# Antibody Fv replacements against a bacterial ChrB C-terminal domain-containing protein

The target was a bacterial ChrB C-terminal domain-containing protein.

Target sequence: MKWVTWENVGVDRMACAWLIRRFIDENAQFLFVPAGSDQLPQDAEGFDIPGTPYSHYRGHCSFHTLLHSFGLKDPVLHRLSRIVDEADTLQEIMLEPIAAGLDAICQGLRMTSDNDHEALEKGYMICEALYVQLAVEDLPAPGRSRV

Starting Fv, numbered sequentially along each chain: VH: EVQLQQSGPELVKPGASVKMSCKASGYTFTDNPMHWVKQKPGQGLEWIGYIYPETDWTKYNEKFKGKATLTSDKSSSTAYMELSSLTSEDSAVYYCARGRHLQYWGQGTLVTVSA VL: DIVMTQSPATLSVTPGDRVSLSCRASQSVKNYPHWYRQKSHESPRLLIKYVFLLESGIPSRFSGSGSGSDFTLSINSVEPEDVGVYYCQNNRESLITFGSGTKLEIK

Here is the predicted structure of the unmutated complex.
């Protein structure tokens, strides 16, 4: 399936692309349009584009919206959602010390990448590594494992 | 070895249109925006706009809306710019440039508008 | 729109001189500006990204500094090959604006 977002990807769109390909649509193809575009390609689903279903909602980042819209219950994903919220939006309470570091890395990946496809590819690696590390930190709680 | 090969010089009359090309090689054409930049003789650089070949979506400097039209052909890895209703103010070298930082430039296409 | 004002318009120097080229934005552009050099009859060449990051293959005598609205390109010891016109460029908010340029000449 085709997924489209605005150019110059940062932490939220990098995390969204990882979430989509990893857990929602393993055959995702990502497309980019100029920032501020008000029209989308006909056969593509928008993400992190204001006014579309998978965008910032009620003070939460687009990653959060995707996570809830697709009914993903994995507690590690919900913690990652808080990290991305704090990295990408103004939050009243900051609980995730890694959020500022993640934002800084993703800004650097944007700056050093020649295009958004390259930036997403690098961001995918960072999000995958962080997801695995967070899952290990939650081991071994008696009872329910992380999904 | 990113290379941008632009079409040759154009001598055109006022009121006409001209279409120039920028053929890309050495990278994935559809992954990168293609920018166009104007430079009048002895003057500075002026950004015209860009196209995303993957989607054919464009963004223009307001100054060039209605003057310049950007298109692309994915099968030939070629970007195009058409200039309409030419006047002497359109006499310039036009560059294509690739990527977020305009790090790769074509050699330029000279357009001369002469009666 | 953001206007990028460069000064001086022309700078005539002797090889070995240290020079500084100024670029001022009409409003804050954070650390987005890039610097380009255009030699006579050539395409522009990217020298510096994001105020201070030298592009691969650019000699270390080039450096950039500044933040917000005031930016400087410095050449520690000018060489004859450095002749050309230098442009600063803003790309904040995906709207590209070039400065008016500084022409560097050798006496």
């Amino acid at each position: 399936m085709k997924w489209v977002t605005w150019e110059n990807v940062g932490v939220d769109r990098m995390a969204c692309a990882w979430l989509i390909r990893r857990f929602i649509d393993e055959n995702a193809q990502f497309l980019f349009v100029p920032a501020g575009s008000d029209q989308l390609p006909q056969d593509a689903e928008g993400f992190d584009i204001p006014g579309t279903p998978y965008s910032h909602y009620r003070g939460h980042c687009s990653f959060h919206t995707l996570l809830h819209s697709f009914g993903l219950k994995d507690p590690v994903l919900h913690r990652l959602s808080r990290i991305v919220d704090e990295a990408d939006t103004l939050q009243e309470i900051m609980l995730e010390p890694i959020a500022a570091g993640l934002d800084a890395i993703c800004q650097g990946l944007r700056m050093t990448s020649d295009n958004d496809h390259e930036a997403l590819e690098k961001g995918y690696m960072i999000c995958e590594a962080l997801y695995v590390q967070l899952a290990v930190e939650d081991l071994p709680a008696p009872g329910r494992s992380r999904v | 070895e990113v290379q941008l090969q632009q079409s040759g010089p154009e001598l055109v009359k006022p009121g006409a249109s001209v279409k120039m090309s920028c053929k890309a090689s050495g990278y994935t054409f559809t992954d990168n925006p293609m920018h166009w930049v104007k430079q009048k003789p002895g003057q500075g650089l002026e950004w015209i706009g860009y196209i995303y070949p993957e989607t054919d979506w464009t963004k223009y400097n307001e100054k060039f809306k209605g003057k310049a039209t950007l298109t692309s052909d994915k099968s030939s890895s070629t970007a195009y710019m058409e200039l309409s209703s030419l006047t002497s103010e359109d006499s310039a070298v036009y560059y294509c440039a690739r990527g977020r930082h305009l790090q790769y430039w074509g050699q330029g296409t000279l357009v001369t508008v002469s009666a | 729109d953001i206007v990028m004002t460069q000064s001086p318009a022309t700078l005539s120097v002797t090889p070995g001189d240290r020079v500084s080229l100024s670029c001022r934005a009409s409003q804050s552009v954070k650390n987005y500006p890039h610097w380009y050099r255009q030699k006579s009859h050539e395409s522009p060449r990217l020298l510096i990204k994001y105020v201070f990051l030298l592009e691969s293959g650019i000699p270390s005598r080039f450096s950039g500094s500044g933040s917000g609205s005031d930016f400087t390109l410095s050449i520690n010891s000018v060489e004859p090959e450095d002749v050309g016109v230098y442009y600063c460029q803003n790309n904040r908010e995906s709207l590209i604006t070039f400065g008016s340029g500084t022409k560097l000449e050798i006496k």

All structures and binding outcomes here were predicted by computation, and none was measured.

## 1. VH Arg98 and VL Tyr32

The first mutant had proline in place of VH Arg98, which formed a salt bridge with target Asp114, and tryptophan in place of VL Tyr32, which had no stable target contact.

The pair was expected to make little difference, so the starting design remained the template. Neither new residue engaged the target, suggesting that the salt bridge was dispensable.

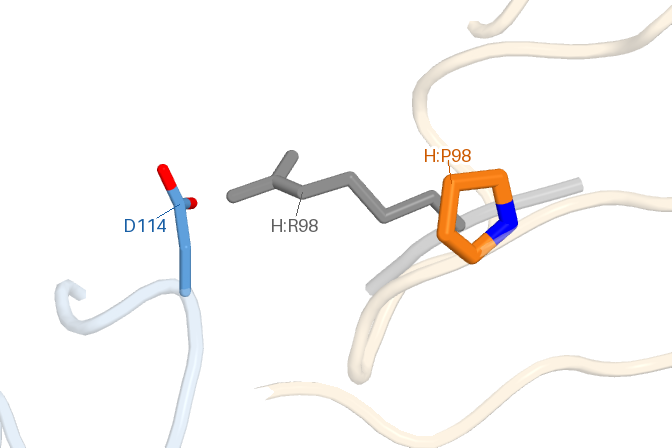
Proline in place of VH Arg98 near target Asp114, with the old side chain gray, the new one orange and the target blue. The close-ups each come from a single predicted structure, whose polar contacts are dashed; the text goes by what most predictions agree on, which may be fewer bonds.

## 2. VH Asp31 and VL Tyr32

Tyrosine went in place of VH Asp31, which rested against target His117, and glutamate in place of the noncontacting VL Tyr32.

These replacements were expected to help, and both entered the template. VH Tyr31 still met target His117, VL Glu32 made no lasting contact, and VL Ser94 gained a hydrogen bond to the backbone of target Ala35. An aromatic ring may have offered the histidine a broader surface, but neither replacement was tested alone.

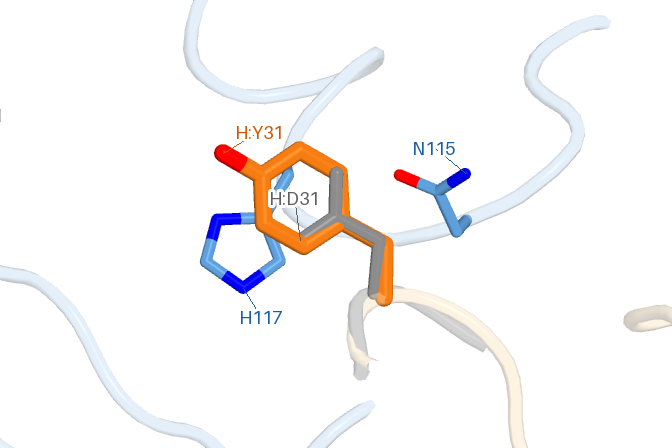
Tyrosine in place of VH Asp31, with target Asn115 and His117.

## 3. VH Gln103 and VL Arg92

This mutant carried asparagine in place of VH Gln103, a hydrogen-bond partner of target Asp114, and leucine in place of VL Arg92, which had no regular target partner.

Predicted binding stayed about level, and the template was kept. The shorter amide still reached target Asp114, consistent with a conservative replacement. VH Arg100 added a hydrogen bond to the backbone of target Asn115, without evident benefit.

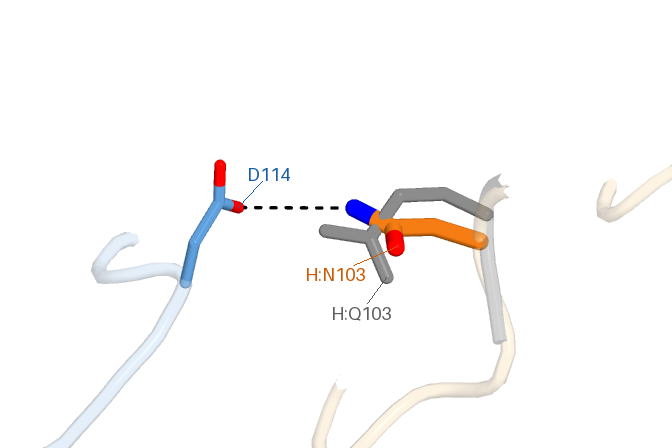
Asparagine in place of VH Gln103, with target Asp114.

## 4. VH Glu54 and VH Trp57

In CDR-H2, aspartate stood in place of VH Glu54 and isoleucine in place of VH Trp57. The glutamate had touched target Leu31 and hydrogen-bonded to His117, while the tryptophan had covered target Val33, Gln39, Leu40 and Pro41.

Together they were expected to help, and this mutant became the template. VH Asp54 kept only target Leu31, and VH Ile57 lay against target Val33, Pro34, Gln39 and Leu40. VH Tyr52 gained contact with target Val33 and Pro34, while VL Ser94 lost its bond to target Ala35. Smaller side chains perhaps let the loop settle against this largely nonpolar stretch, though their separate contributions were unresolved.

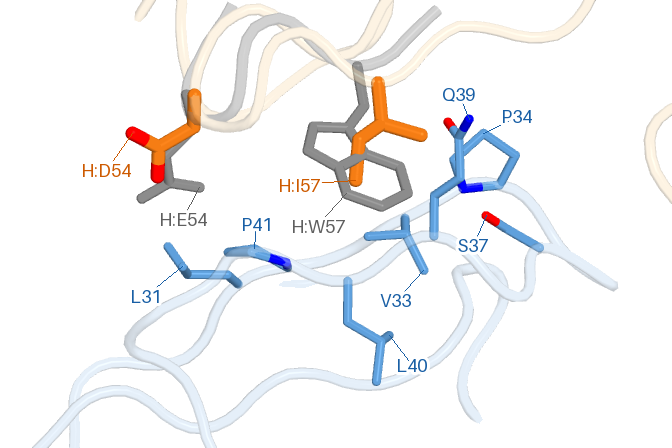
Isoleucine in place of VH Trp57 and aspartate in place of VH Glu54, with target Leu31, Val33, Pro34, Gln39, Leu40 and Pro41.

## 5. VH Tyr50 and VH Arg98

Serine was put in place of both VH Tyr50 and VH Arg98. The tyrosine had hydrogen-bonded to target Glu7 and touched Pro34, and the arginine had paired with target Asp114.

No real change in binding was expected, and the template stood. Neither serine held the target, and hydrogen bonds to target Asn8 and Asp114 disappeared elsewhere. New contacts, including those from VL Ser94 to target Pro34 and Ala35, may have compensated.

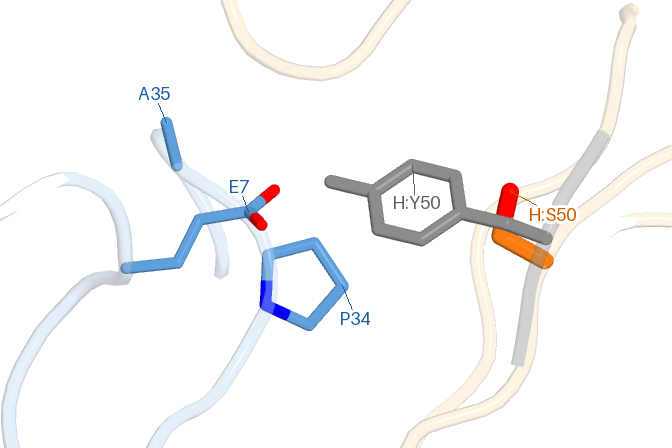
Serine in place of VH Tyr50, with target Glu7, Pro34 and Ala35.

## 6. VH Ile57 and VL Tyr50

Leucine went in place of VH Ile57, which contacted target Val33, Pro34, Gln39 and Leu40, and glutamate in place of VL Tyr50, which leaned on target Met111.

The combination was expected to hurt and was dropped. VH Leu57 retained only target Val33 and Gln39, while VL Glu50 still touched target Met111. A carboxylate probably suited methionine less well than an aromatic ring, although leucine's different branching could also have mattered.

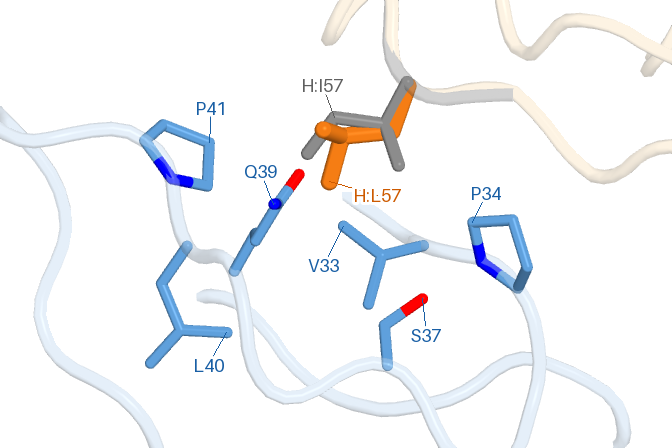
Leucine in place of VH Ile57, with target Val33, Pro34, Gln39 and Leu40.

## 7. VH Tyr52 and VH Arg98

Here tryptophan was in place of VH Tyr52 and glutamine in place of VH Arg98. The tyrosine had hydrogen-bonded to target Glu7 and lain along Phe32, Val33 and Pro34, and the arginine had bridged to target Asp114.

Expected to hurt binding, the pair was not carried forward. VH Trp52 kept the same partners, while VH Gln98 lost the salt bridge. Since other mutants tolerated that loss, tryptophan's bulk was the likelier cause, though the contacts did not show why.

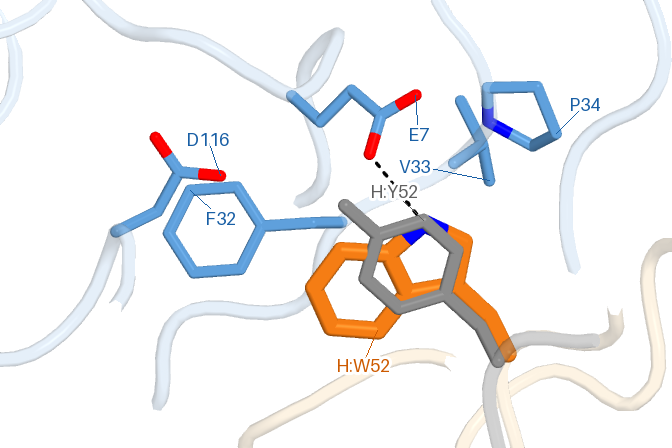
Tryptophan in place of VH Tyr52, with target Glu7, Phe32, Val33 and Pro34.

## 8. VH Tyr31 and VH Thr55

This mutant had arginine in place of VH Tyr31, which touched target His117, and isoleucine in place of VH Thr55, which touched target Leu31 and Pro41.

It was expected neither to help nor to hurt, leaving the template unchanged. Those contacts survived, VH Arg31 added a salt bridge to target Glu121, and hydrogen bonds formed elsewhere to target Asp114 and Asn115. The cost of stripping water from polar groups may have offset these gains.

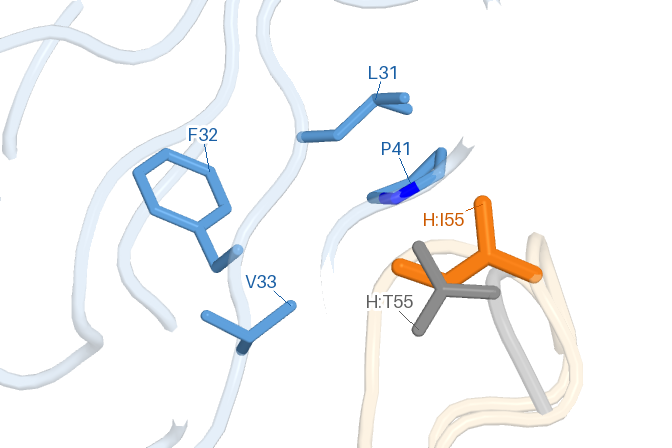
Isoleucine in place of VH Thr55, with target Leu31, Phe32, Val33 and Pro41.

## 9. VH Tyr104 and VL Ser94

Arginine was tried in place of VH Tyr104, which only grazed target Asp114, with aspartate in place of VL Ser94, which hydrogen-bonded to target Glu7.

The expected effect was neutral, and neither was kept. VH Arg104 found no stable partner, and VL Asp94 touched target Ala35 instead of Glu7. The serine's hydrogen bond therefore seemed nonessential.

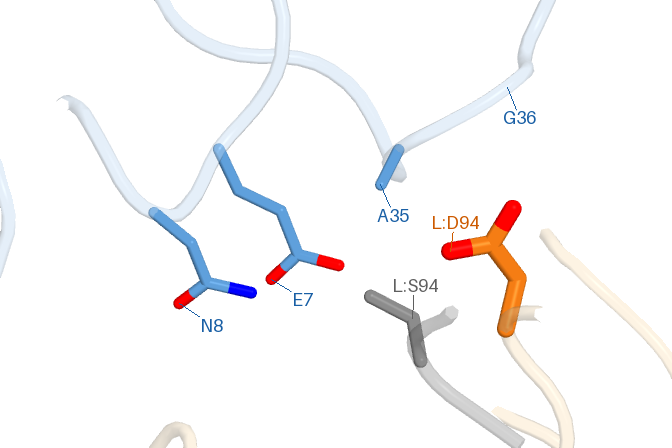
Aspartate in place of VL Ser94, with target Glu7, Asn8, Ala35 and Gly36.

## 10. VH Tyr31 and VH Arg100

Serine went in place of VH Tyr31, the neighbor of target His117, and tyrosine in place of VH Arg100. That CDR-H3 arginine had formed a salt bridge with target Asp116 and hydrogen bonds to target Asn8 and the backbones of Arg110 and Ser113.

These replacements were expected to hurt, so the template stayed. VH Ser31 still touched target His117. VH Tyr100 spread across the same site as the arginine, hydrogen-bonding to target Asp116 and the Asp114 backbone. A neutral ring probably could not replace arginine's charge and hydrogen-bond donors, although the serine may have contributed.

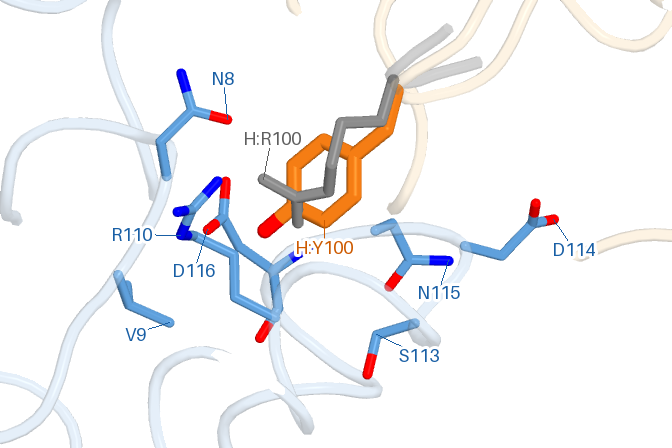
Tyrosine in place of VH Arg100, with target Asn8, Arg110, Ser113, Asp114 and Asp116.

## 11. VH Asn32 and VH Tyr52

Tyrosine stood in place of VH Asn32, which touched target Asn115, and histidine in place of VH Tyr52, which engaged target Glu7 and Phe32 through Pro34.

Binding was expected to be much the same, and the template was retained. VH His52 preserved the old contacts, and VH Tyr32 touched target Asp114 and hydrogen-bonded to Asn115. However, VH Arg98 and VH Gln103 lost their bonds to target Asp114, so gains and losses may have cancelled.

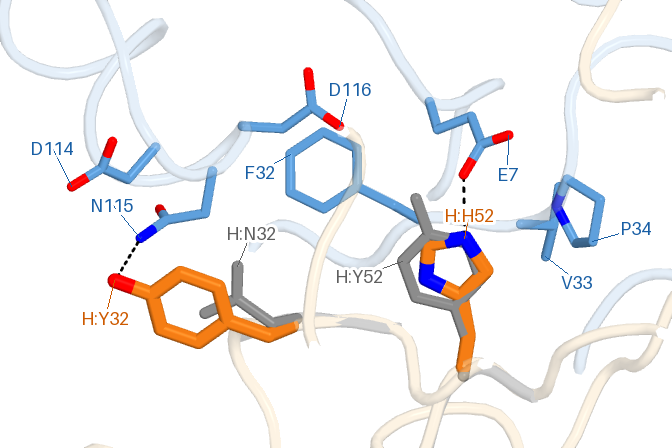
Histidine in place of VH Tyr52 and tyrosine in place of VH Asn32, with target Glu7, Phe32, Pro34, Asp114 and Asn115.

## 12. VH Ile57 and VL Tyr50

Leucine again went in place of VH Ile57, now with glycine in place of VL Tyr50. The isoleucine had contacted target Val33, Pro34, Gln39 and Leu40, and the tyrosine target Met111.

This pairing was expected to hurt and was discarded. VH Leu57 kept only target Val33 and Pro34. VL Gly50 scarcely reached target Met111, although VH His101 gained contact with it. Both mutants that removed this tyrosine also contained the leucine, so either replacement could have been responsible.

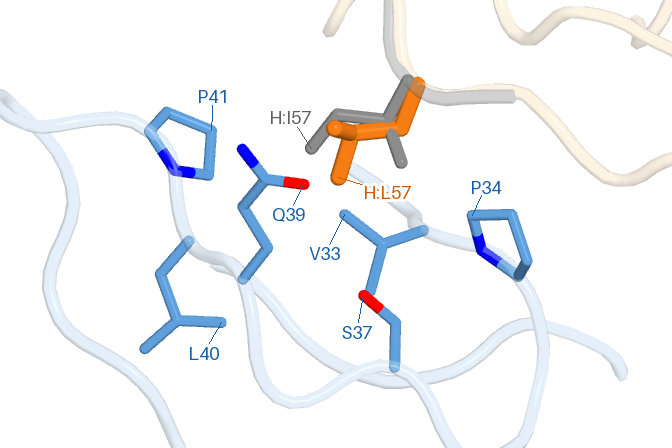
Leucine in place of VH Ile57, with target Val33, Pro34, Gln39 and Leu40.

## 13. VH Gln103 and VL Arg92

Asparagine in place of VH Gln103 and leucine in place of VL Arg92 returned on the current template. As before, the glutamine hydrogen-bonded to target Asp114 and the arginine lacked a stable contact.

This time the pair was expected to help, and it joined the template. VH Asn103 kept the bond and VL Leu92 made no lasting contact, leaving the gain unexplained. The template differed from that of mutant 3 only at VH 54 and 57, so either that context or variation between predictions may have mattered.

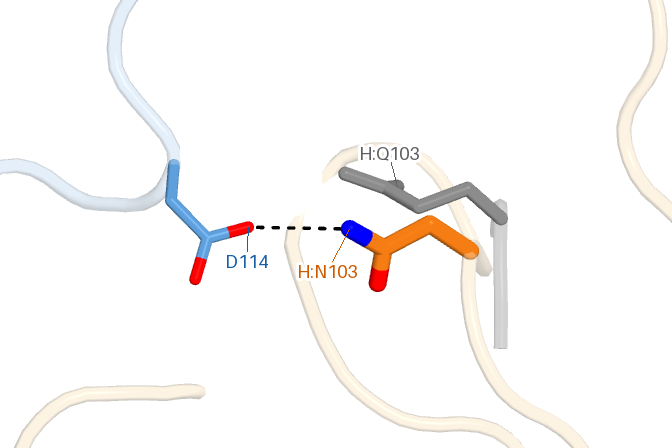
Asparagine in place of VH Gln103, with target Asp114.

## 14. VH Ile57 and VH Arg98

Alanine went in place of VH Ile57, then touching target Val33, Pro34 and Gln39, and lysine in place of VH Arg98, the partner of target Asp114.

Little change was expected, and neither was adopted. VH Ala57 reached the same residues, suggesting that bulk was unnecessary there. VH Lys98 lost the salt bridge and hydrogen bonds to target Asn8 and Asp114 vanished, perhaps balanced by a new bond from the VH Thr58 backbone to target Gln39.

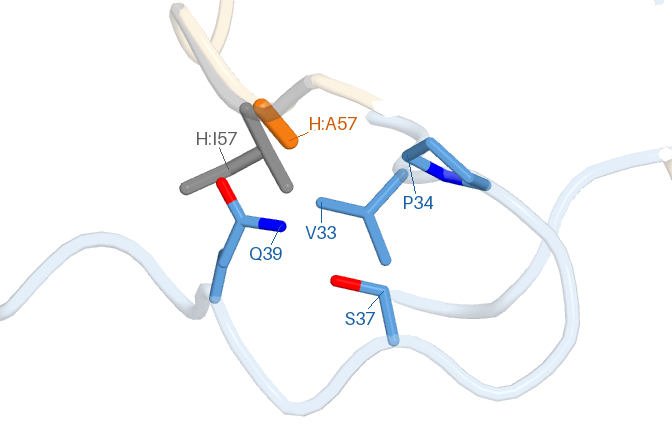
Alanine in place of VH Ile57, with target Val33, Pro34, Ser37 and Gln39.

## 15. VH Tyr50 and VH Tyr52

This mutant had isoleucine in place of VH Tyr50 and threonine in place of VH Tyr52. Both tyrosines had hydrogen-bonded to target Glu7 and touched Pro34, and the latter also met target Phe32 and Val33.

Predicted binding hardly shifted, and the template held. Both new residues lost target Glu7 but kept their other neighbors. VH Thr52 bonded to the backbone of target Phe32 and VL Ser94 engaged target Pro34 and Ala35, possibly making up the difference.

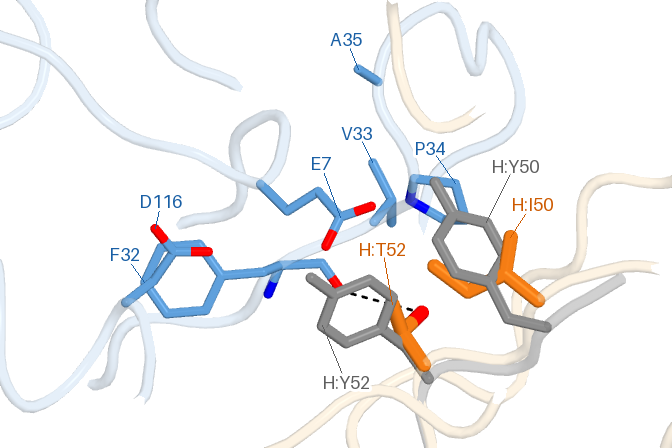
Threonine in place of VH Tyr52 and isoleucine in place of VH Tyr50, with target Glu7, Phe32, Val33 and Pro34.

## 16. VH Tyr31 and VH Arg100

Arginine went in place of VH Tyr31, beside target His117, and asparagine in place of VH Arg100, which bonded to target Asp116, Asn8 and the backbones of Arg110 and Asn115.

The two were expected to hurt and were not kept. VH Arg31 again bridged to target Glu121, while VH Asn100 hydrogen-bonded only to target Asp116 and the Asp114 backbone. Because mutant 8 had tolerated VH Arg31, lost reach and charge at VH 100 were the likelier cause.

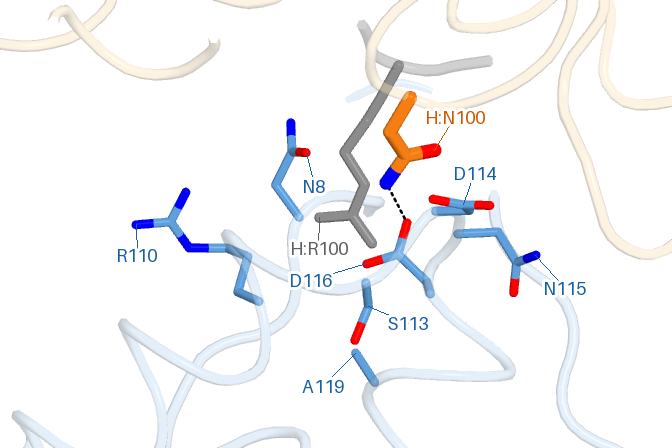
Asparagine in place of VH Arg100, with target Asn8, Arg110, Asp114, Asn115 and Asp116.

## What the predictions favored

Mutant 13 was the best overall, with a confidently modelled interface and far better predicted binding than the start. It had acquired VH Tyr31, Asp54, Ile57 and Asn103, plus VL Glu32 and Leu92.

Final sequence: VH: EVQLQQSGPELVKPGASVKMSCKASGYTFTYNPMHWVKQKPGQGLEWIGYIYPDTDITKYNEKFKGKATLTSDKSSSTAYMELSSLTSEDSAVYYCARGRHLNYWGQGTLVTVSA VL: DIVMTQSPATLSVTPGDRVSLSCRASQSVKNEPHWYRQKSHESPRLLIKYVFLLESGIPSRFSGSGSGSDFTLSINSVEPEDVGVYYCQNNLESLITFGSGTKLEIK

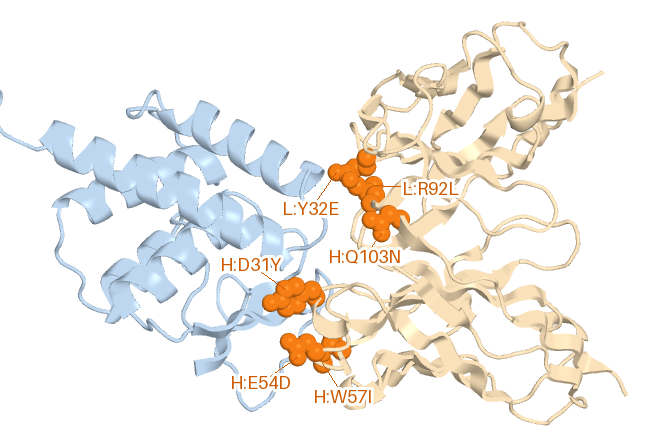
The final complex, with the target pale blue, the binder pale orange and side chains that differ from the start as orange spheres.

Replacements always came in pairs, so preferences at single positions remained inferences. The predictions most clearly favored a long, positive hydrogen-bond donor, arginine, at VH 100, facing target Asp116 and the nearby backbone. Along target Leu31 to Pro41, they favored VH Asp54 together with a compact nonpolar residue at VH 57, either isoleucine or alanine. The best design also set aromatic rings at VH 31 and VL 50 against target His117 and Met111, and a short amide at VH 103 against target Asp114.

The VH Arg98 salt bridge and individual hydrogen bonds to target Glu7 appeared optional, and extra polar contacts did not reliably help. The predictions argued against a neutral residue at VH 100, tryptophan at VH 52, and leucine at VH 57 combined with loss of VL Tyr50.